# A nanobody against a DUF4440 protein, side chain by side chain

A glutamate sat on a strand in the middle of the site, with hydrophobic residues beside it and arginines nearby. It belonged to our target, a DUF4440 domain-containing protein from Pseudomonas cremoricolorata.

The target sequence: MDTDIKRQLLNLERELLQPQTRRDPRKLDQLLADTFIEFTASGSTCNKPQAINALHSETPNERILENFHLQVLTPDVAVATYRCVQRDEHGAMVTSLRSSVWRLGVVGWQMVFHQGTRVDR

The starting nanobody: QVQLQESGGGLVQAGGSLRLSCKASGILVSEHRMTWYRQAPGKERELVALITDVGDTRTVDSVKGRFTISRDNVQNTVYLEMNNLKPEDTAVYYCNAKDLNTLEEYWGQGTQVTVSS

Modelled complex:
């Protein structure tokens, strides 16, 4: 596995978890592909405009990334998987499993797909 | 066999500083979620700070700005730097390691921190 690509995509995933990035449409436009699709942990589907709109009104939450793995499928396509830990409405830590597909284009790496799966206790 | 050994506790005056260490064997701290918990007499054990395998950290609000978690992968050791200590920080501090694939947890025996007024 290419260590440089893994470091790059880990940093991009970390950036997408930051509240300042999540509420910044210009940053999201750079990081999400125009064809972006998300299957949310709650079972809905979002495209890029819907994701940007949802993140604009999102209540800020501190998100922690752990157990990051990357599979490079081609020099310009990779699959990332990780655990995301955040707080629920009561302050308890809750975990979701995340998967992302990234593609390298002319503007750099962009996320083309994301899926969250809630981990029940 | 996995072992976690805490050290660095003791008696300190309010406003003082301590650094706790958690030396691990049988696991790599770089591959686990490492967490400091504390338990005061008559209280429930509570999370203080954690560091993930990729280096993300979280610190609870009551100690944010005063405590810092870090690790040294070469020494296979996790640290809790505690500054501006207060009597309410008095507790037994425990090191915890969580395997992020199996979810198995390991615990140290704890180290006492006592903050006098």
């Amino acid at each position: 596995m290419d260590t440089d690509i893994k470091r790059q995509l880990l940093n991009l995933e970390r950036e997408l978890l930051q509240p300042q990035t999540r509420r910044d449409p210009r940053k999201l436009d750079q990081l999400l592909a125009d064809t972006f699709i998300e299957f949310t942990a709650s079972g809905s589907t979002c495209n890029k405009p819907q994701a940007i709109n949802a993140l604009h009104s999102e209540t800020p939450n501190e998100r922690i990334l752990e157990n990051f793995h990357l599979q490079v499928l081609t020099p310009d396509v990779a699959v990332a998987t990780y655990r995301c830990v955040q707080r629920d409405e009561h302050g308890a830590m809750v975990t979701s499993l995340r998967s992302s597909v990234w593609r390298l284009g002319v503007v750099g790496w962009q996320m083309v797909f994301h899926q969250g799966t809630r981990v029940d206790r | 066999q996995v072992q976690l050994q805490e050290s660095g506790g003791g008696l300190v005056q309010a406003g003082g500083s301590l650094r706790l260490s958690c030396k691990a064997s049988g696991i790599l701290v770089s591959e686990h979620r490492m967490t400091w918990y504390r338990q005061a007499p008559g209280k429930e054990r509570e999370l203080v700070a954690l560091i993930t395998d990729v280096g993300d950290t979280r610190t609870v609000d009551s100690v944010k700005g005063r405590f810092t978690i870090s690790r040294d992968n070469v020494q296979n050791t996790v640290y809790l730097e505690m500054n501006n200590l207060k009597p309410e920080d008095t507790a037994v501090y425990y090191c915890n390691a969580k395997d992020l694939n199996t979810l198995e947890e390991y615990w140290g025996q704890g180290t006492q921190v006592t903050v006098s007024s």

Nobody measured binding here; every structure and outcome came from a prediction model. Numbering runs sequentially along each chain, with no antibody scheme, which makes that glutamate the target's E66. Each variant was made from the best binder so far, the reference, and compared with it.

## Around the target's E66 and N67

Let's begin with L100G in CDR3. The leucine lay against the target's E66 and N67, and its backbone hydrogen-bonded to N67. Here's what the mutation did: it left predicted affinity about the same. Glycine only grazed the target's N67 and R83, so the leucine had probably contributed little. The starting design remained the reference.

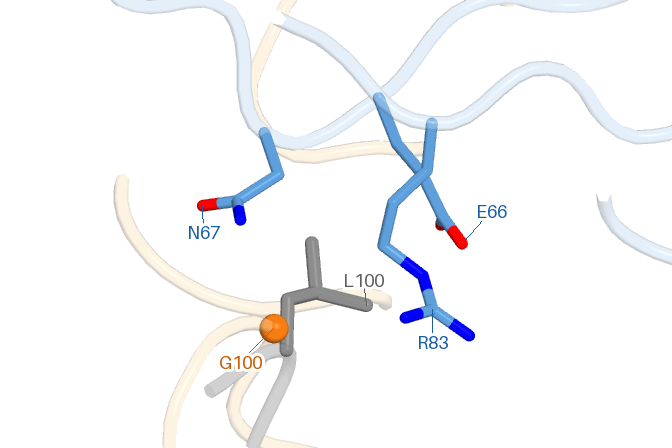
L100G, with the old side chain in gray, the new residue in orange and the target's E66, N67 and R83 in blue. These views use one predicted model apiece and draw its polar contacts as dashes; some don't hold up in repeat predictions, and the text doesn't count them.

R33N, in CDR1, replaced an arginine that formed a salt bridge with the target's E66 while sitting near its R83. Relative to the reference, the predicted association was far weaker. The model could not place this variant reliably, which suggested that the salt bridge was worth more than any relief from repulsion between the arginines.

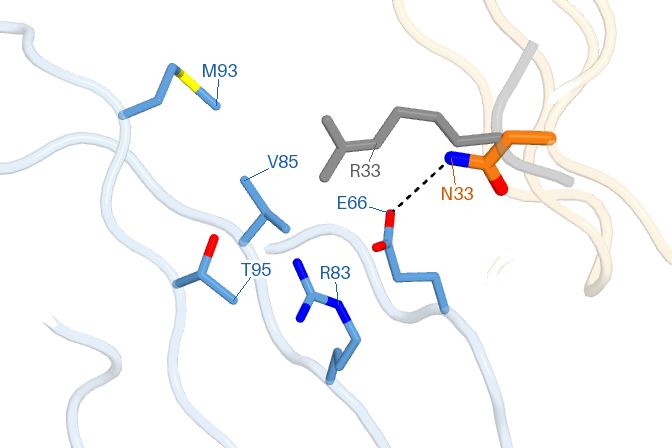
R33N with the target's E66, R83, V85, M93 and T95.

L100M exchanged the leucine on the target's E66 and N67 for a more flexible side chain. Introduced into the binder, it roughly conserved the computed affinity. Methionine leaned on the target's R83 instead, and small gains and losses elsewhere may have cancelled out. The mutation was not kept.

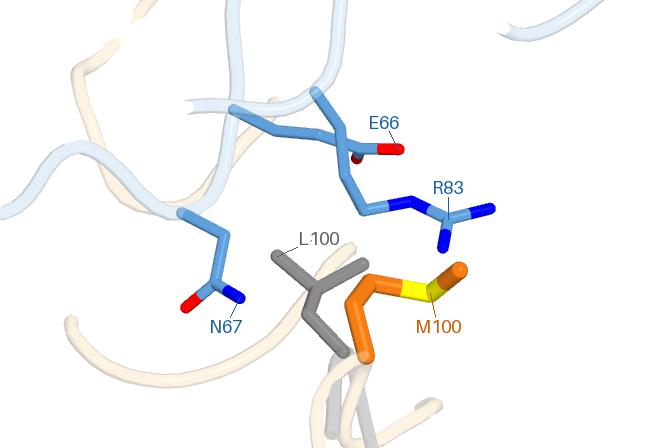
L100M beside the target's E66, N67 and R83.

The next variant paired G55D, at a CDR2 glycine that skimmed the target's R14, with L100F, at that same leucine. Its predicted affinity was higher, and it became the reference. Phenylalanine spanned the target's E66, N67 and R83, while D55 still hardly reached R14. The binder's D56 gained contact with the target's L65, and its N101 lost a hydrogen bond to N67.

A flat ring can lie well against arginine, and an aspartate near R14 offers a complementary charge. Either could have helped, since neither mutation was made alone.

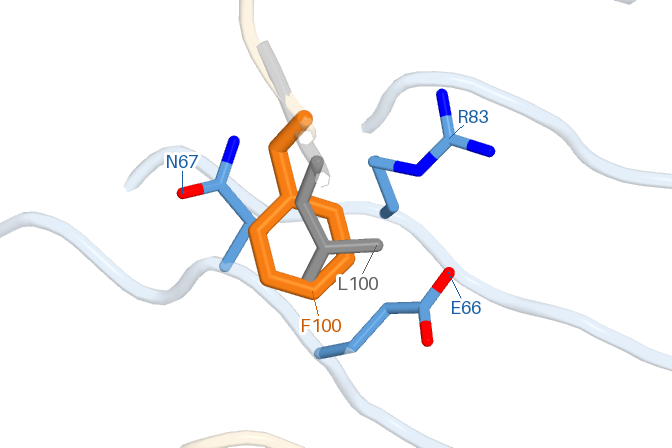
L100F among the target's E66, N67 and R83.

D53E lengthened a CDR2 aspartate that hydrogen-bonded to the backbone of the target's N67. This lowered the predicted affinity. Yet glutamate kept that bond, added another to the backbone of the target's F68, and rested on E66 and N67. The contacts did not explain the loss.

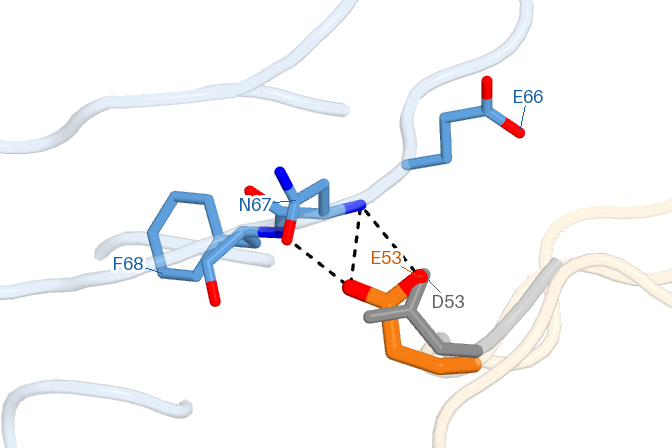
D53E with the target's E66, N67 and F68.

## Beside the target's R83 and R14

K98L removed a CDR3 positive charge that sat close to the target's R83. Relative to the reference, it strengthened the modelled association, and it was carried forward. Leucine scarcely met R83, so the gain probably came from relieving repulsion. Notice that a mutation could help without building any substantial contact.

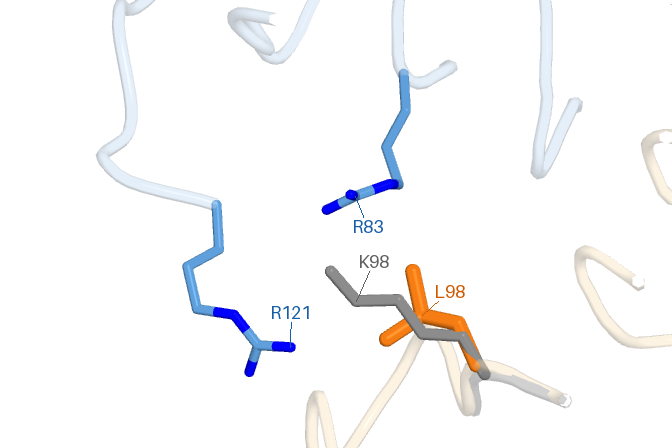
K98L near the target's R83 and R121.

V54A trimmed a CDR2 valine that nestled against the target's L10 and L65 and made a backbone hydrogen bond to its R14. With alanine in the binder, predicted affinity was compromised. Both leucines were still contacted, but the bond to R14 was gone, and the binder's R58 came off the target's R87. Valine probably filled this hydrophobic patch better, and new contacts from the binder's D53 did not compensate.

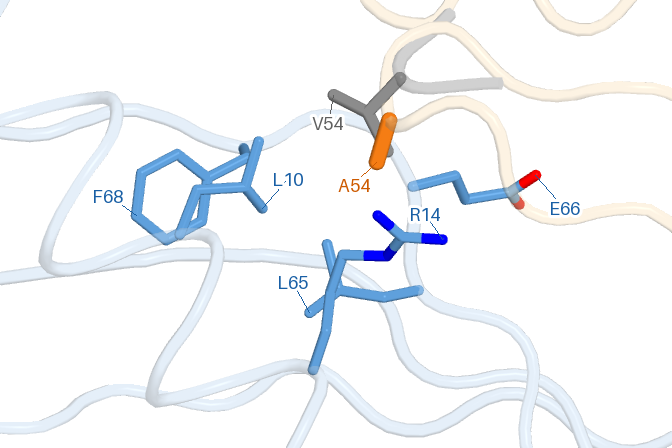
V54A with the target's L10, R14, L65, E66 and F68.

F100H put a smaller, polar ring in place of the phenylalanine covering the target's E66, N67 and R83. This variant's computed affinity was far below the reference's. Histidine stayed on E66 and N67 but no longer reached R83. The spot seemed to prefer a nonpolar ring.

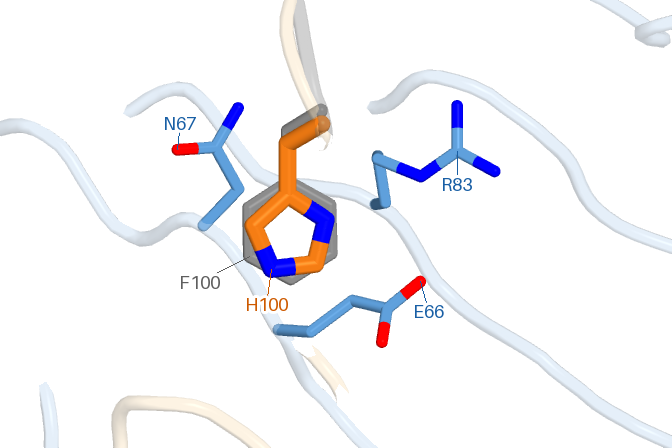
F100H beside the target's E66, N67 and R83.

And what did F100Q do, replacing that same ring with a flexible amide? It sharply lowered predicted affinity. Glutamine touched the same target residues as phenylalanine, and the binder's N101 even regained its hydrogen bond to N67. Contacts alone could not account for this, though a polar side chain may have paid more to shed its water.

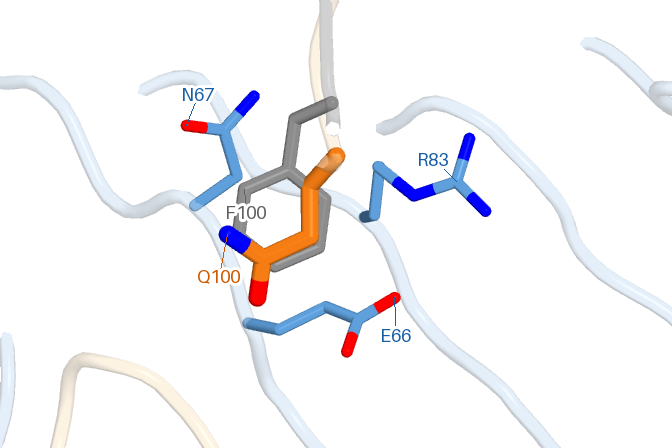
F100Q with the target's E66, N67 and R83.

## Along the I64 strand and out to the target's R121

T52H came with L98V. The CDR2 threonine hydrogen-bonded to the backbone of the target's L65 and lay against E66, while the leucine only brushed R83. Relative to the reference, the pair greatly weakened the predicted association. The binder adopted a different pose, with H52 bonding to the target's D29 and touching Q30, and V98 finding no consistent partner. Histidine may have been too bulky beside the strand, but its effect was not isolated.

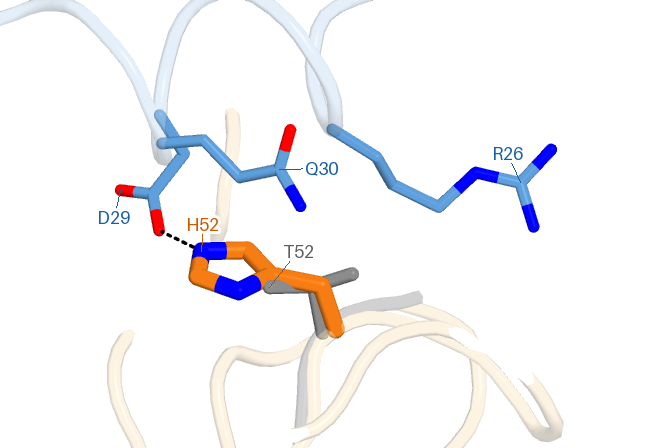
T52H, with the old binder laid onto the new pose, near the target's R26, D29 and Q30.

L50D put a charge where a CDR2 leucine rested on the target's I64. Introduced into the binder, it severely compromised the expected affinity. Aspartate held no lasting contact, the binder's R58 lost its packing on the target's I64 and R87, and the binder's L103 lost its packing on R121. A carboxylate was probably a poor partner for the hydrocarbon side chain of isoleucine.

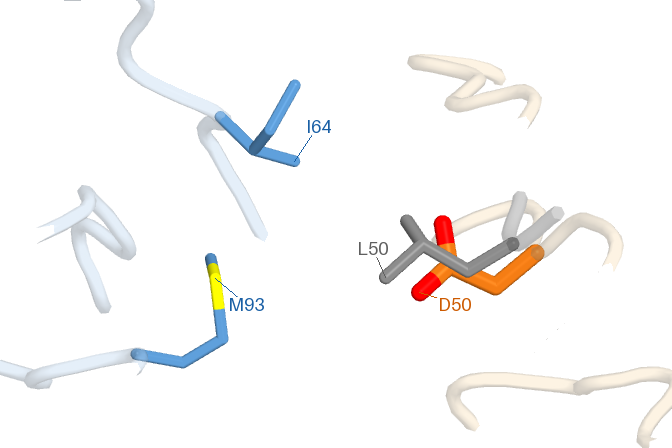
L50D with the target's I64 and M93.

F100Y and L103V changed CDR3 together. The phenylalanine covered the target's E66, N67 and R83, and the leucine lay on its R121, with a backbone hydrogen bond to it. This variant's predicted affinity was lower. Tyrosine kept the ring's contacts and added a hydrogen bond to E66, whereas valine left R121 and merely skimmed R83. Losing R121, burying a hydroxyl, or both could have been responsible.

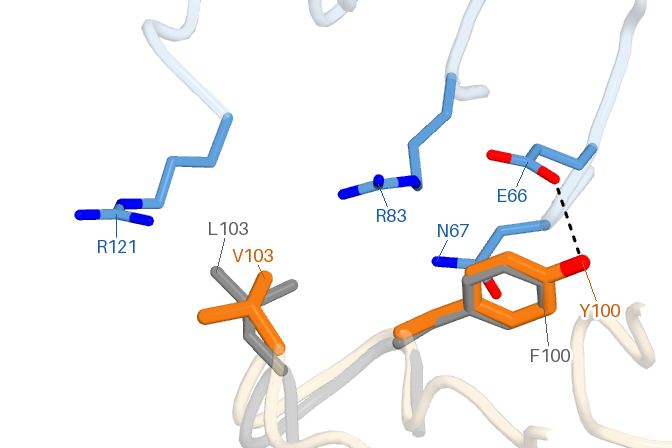
F100Y and L103V with the target's E66, N67, R83 and R121.

R58L altered a CDR2 arginine that, in the reference, pressed against the target's I64 and R87, bringing positive charges together. Here's what it did: it raised predicted affinity, and this variant became the reference. Leucine preserved the packing without the charge, and the binder's framework K64 gained a salt bridge with the target's E62. As at position 98, less repulsion was a likely reason.

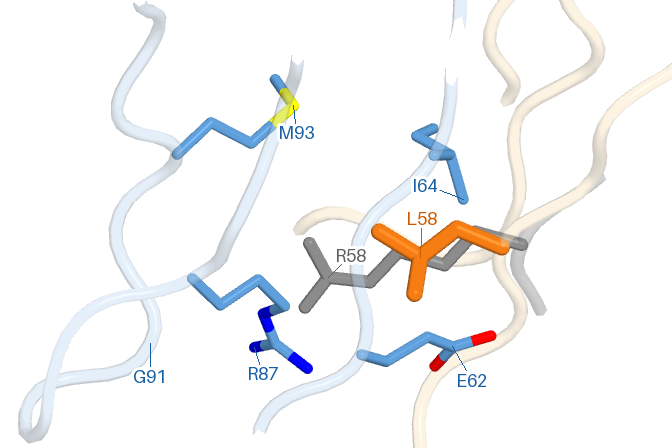
R58L among the target's E62, I64, R87, G91 and M93.

T52N replaced the threonine that bonded to the target's L65 backbone and now touched both L65 and E66. Relative to the reference, the computed association weakened. Asparagine kept the backbone bond and added one to E66, but neither it nor the binder's D56 packed against L65 any longer. Threonine's compact fit may have mattered more than the gains, which included a salt bridge from the binder's D61 to the target's R87.

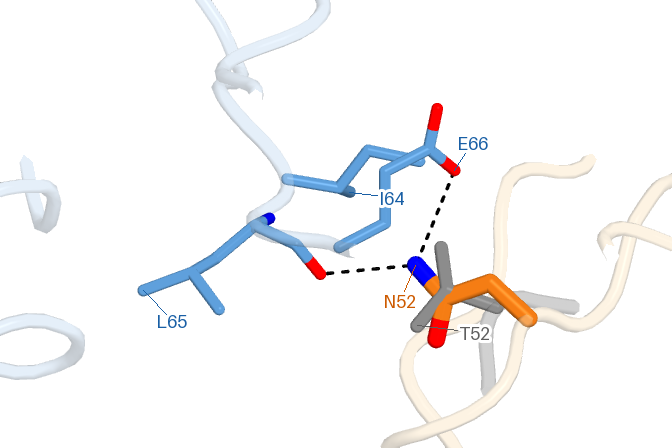
T52N along the target's I64, L65 and E66.

L58G removed the side chain lying on the target's I64 and R87. With glycine introduced, modelled affinity fell. Only glancing contact with the target's E62 and I64 remained, and the binder's D56 lost its hold on I64. So position 58 apparently needed some bulk as well as neutrality.

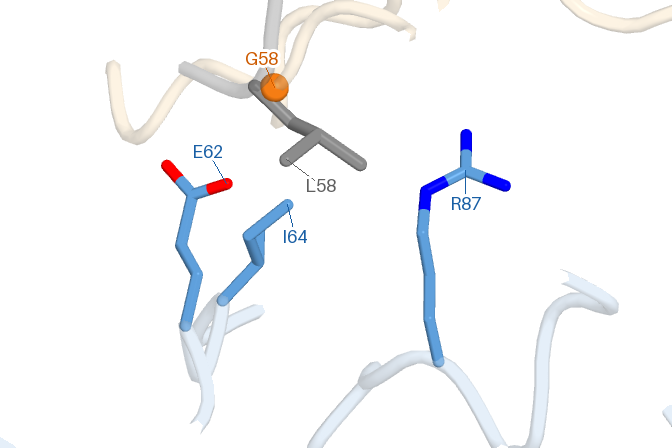
L58G near the target's E62, I64 and R87.

T52V and T57I made two CDR2 threonines hydrophobic. The first bonded to the target's L65 backbone and touched L65 and E66; the second hardly met its E62 and I64. Predicted affinity for this variant was far lower, and no dependable pose emerged. Valine has threonine's shape without the hydroxyl, so a lost hydrogen bond was a plausible cause, although T57I could have contributed.

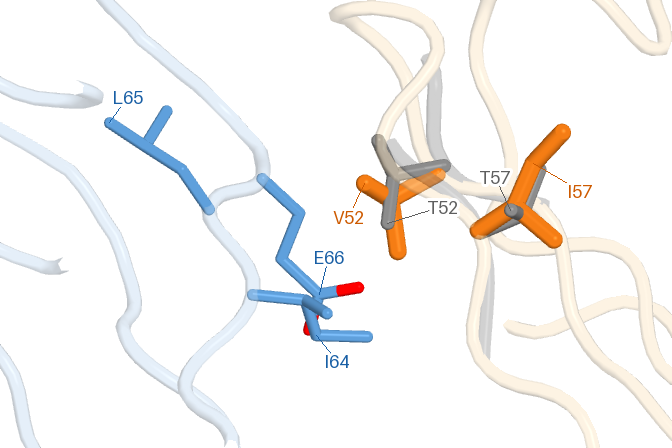
T52V and T57I, laid onto the earlier design's pose, with the target's I64, L65 and E66.

## Where the loops met the target's E66 and R83

R33L put a hydrophobic residue in place of the arginine paired with the target's E66, near R83. It cut predicted affinity sharply and left the binder's placement uncertain. Leucine had helped at positions 98 and 58, but this charge had an acidic partner. Together with R33N, the result pointed to that salt bridge as an anchor.

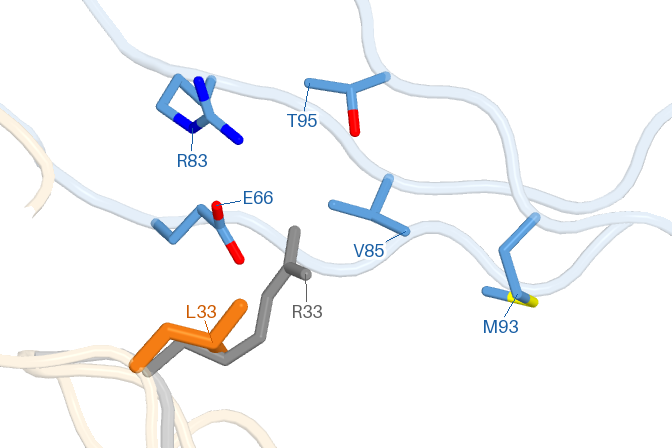
R33L with the target's E66, R83, V85, M93 and T95.

F100H then came up again, now alongside L58, with the phenylalanine still on the target's E66, N67 and R83. Relative to this reference, it weakened the predicted association, though less severely than before. This time histidine retained R83, so losing that contact could not be the whole explanation. The ring's polarity remained a likely factor.

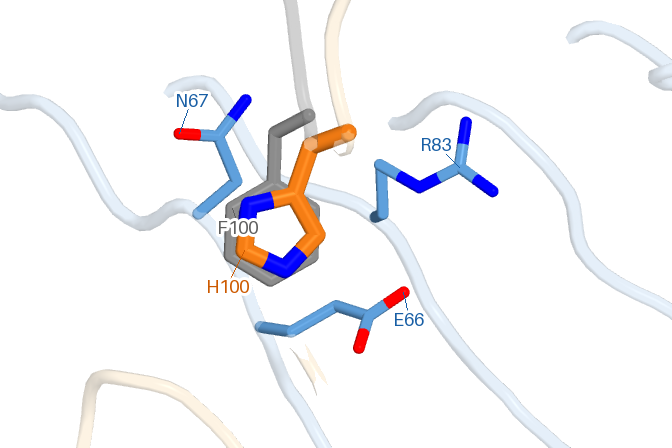
F100H beside the target's E66, N67 and R83.

D53G and L103Y replaced the aspartate bonded to the target's N67 backbone and the leucine on its R121. Introduced together, they badly compromised the computed affinity. The model settled on no trustworthy pose, so the contacts offered no explanation, and neither mutation could be singled out.

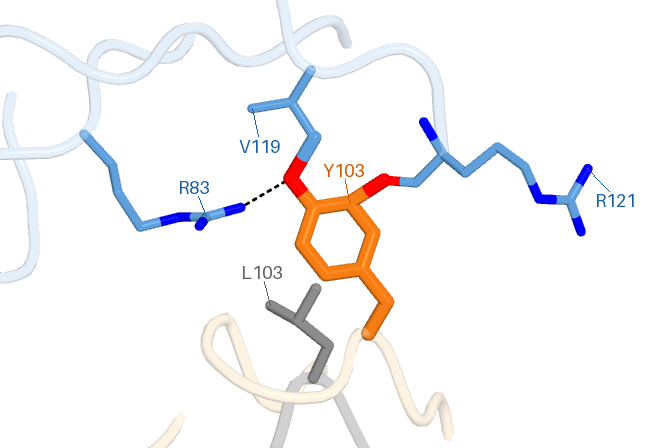
L103Y near the target's R83, V119 and R121.

## The interface as a whole

The best design carried G55D, R58L, K98L and L100F. It was predicted to bind far better than the start, with a confidently modelled interface.

Its sequence: QVQLQESGGGLVQAGGSLRLSCKASGILVSEHRMTWYRQAPGKERELVALITDVDDTLTVDSVKGRFTISRDNVQNTVYLEMNNLKPEDTAVYYCNALDFNTLEEYWGQGTQVTVSS

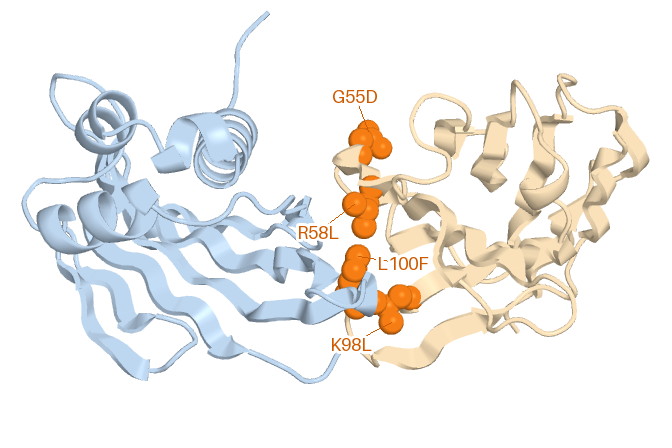
The final complex, with the target in pale blue, the binder in pale orange and the side chains that differ from the start as orange spheres.

So what did this target want? The predictions favored an arginine at binder position 33 to pair with the target's E66. In CDR2, they favored short polar side chains, T52 and D53, bonding to the target's backbone at L65 and N67, and hydrophobic ones, L50, V54 and L58, covering its L10, I64 and L65. The binder's D56 also formed a salt bridge with the target's R14, though it was never varied. In CDR3, they favored phenylalanine at 100 across the target's E66, N67 and R83, and perhaps leucine at 103 on its R121, a position changed only in paired mutations.

They disfavored unpaired positive charges near the target's R83 and R87, a charge against its I64, polar replacements for the binder's F100, smaller side chains at 54 and 58, and longer ones at 52 and 53, even when those brought extra hydrogen bonds.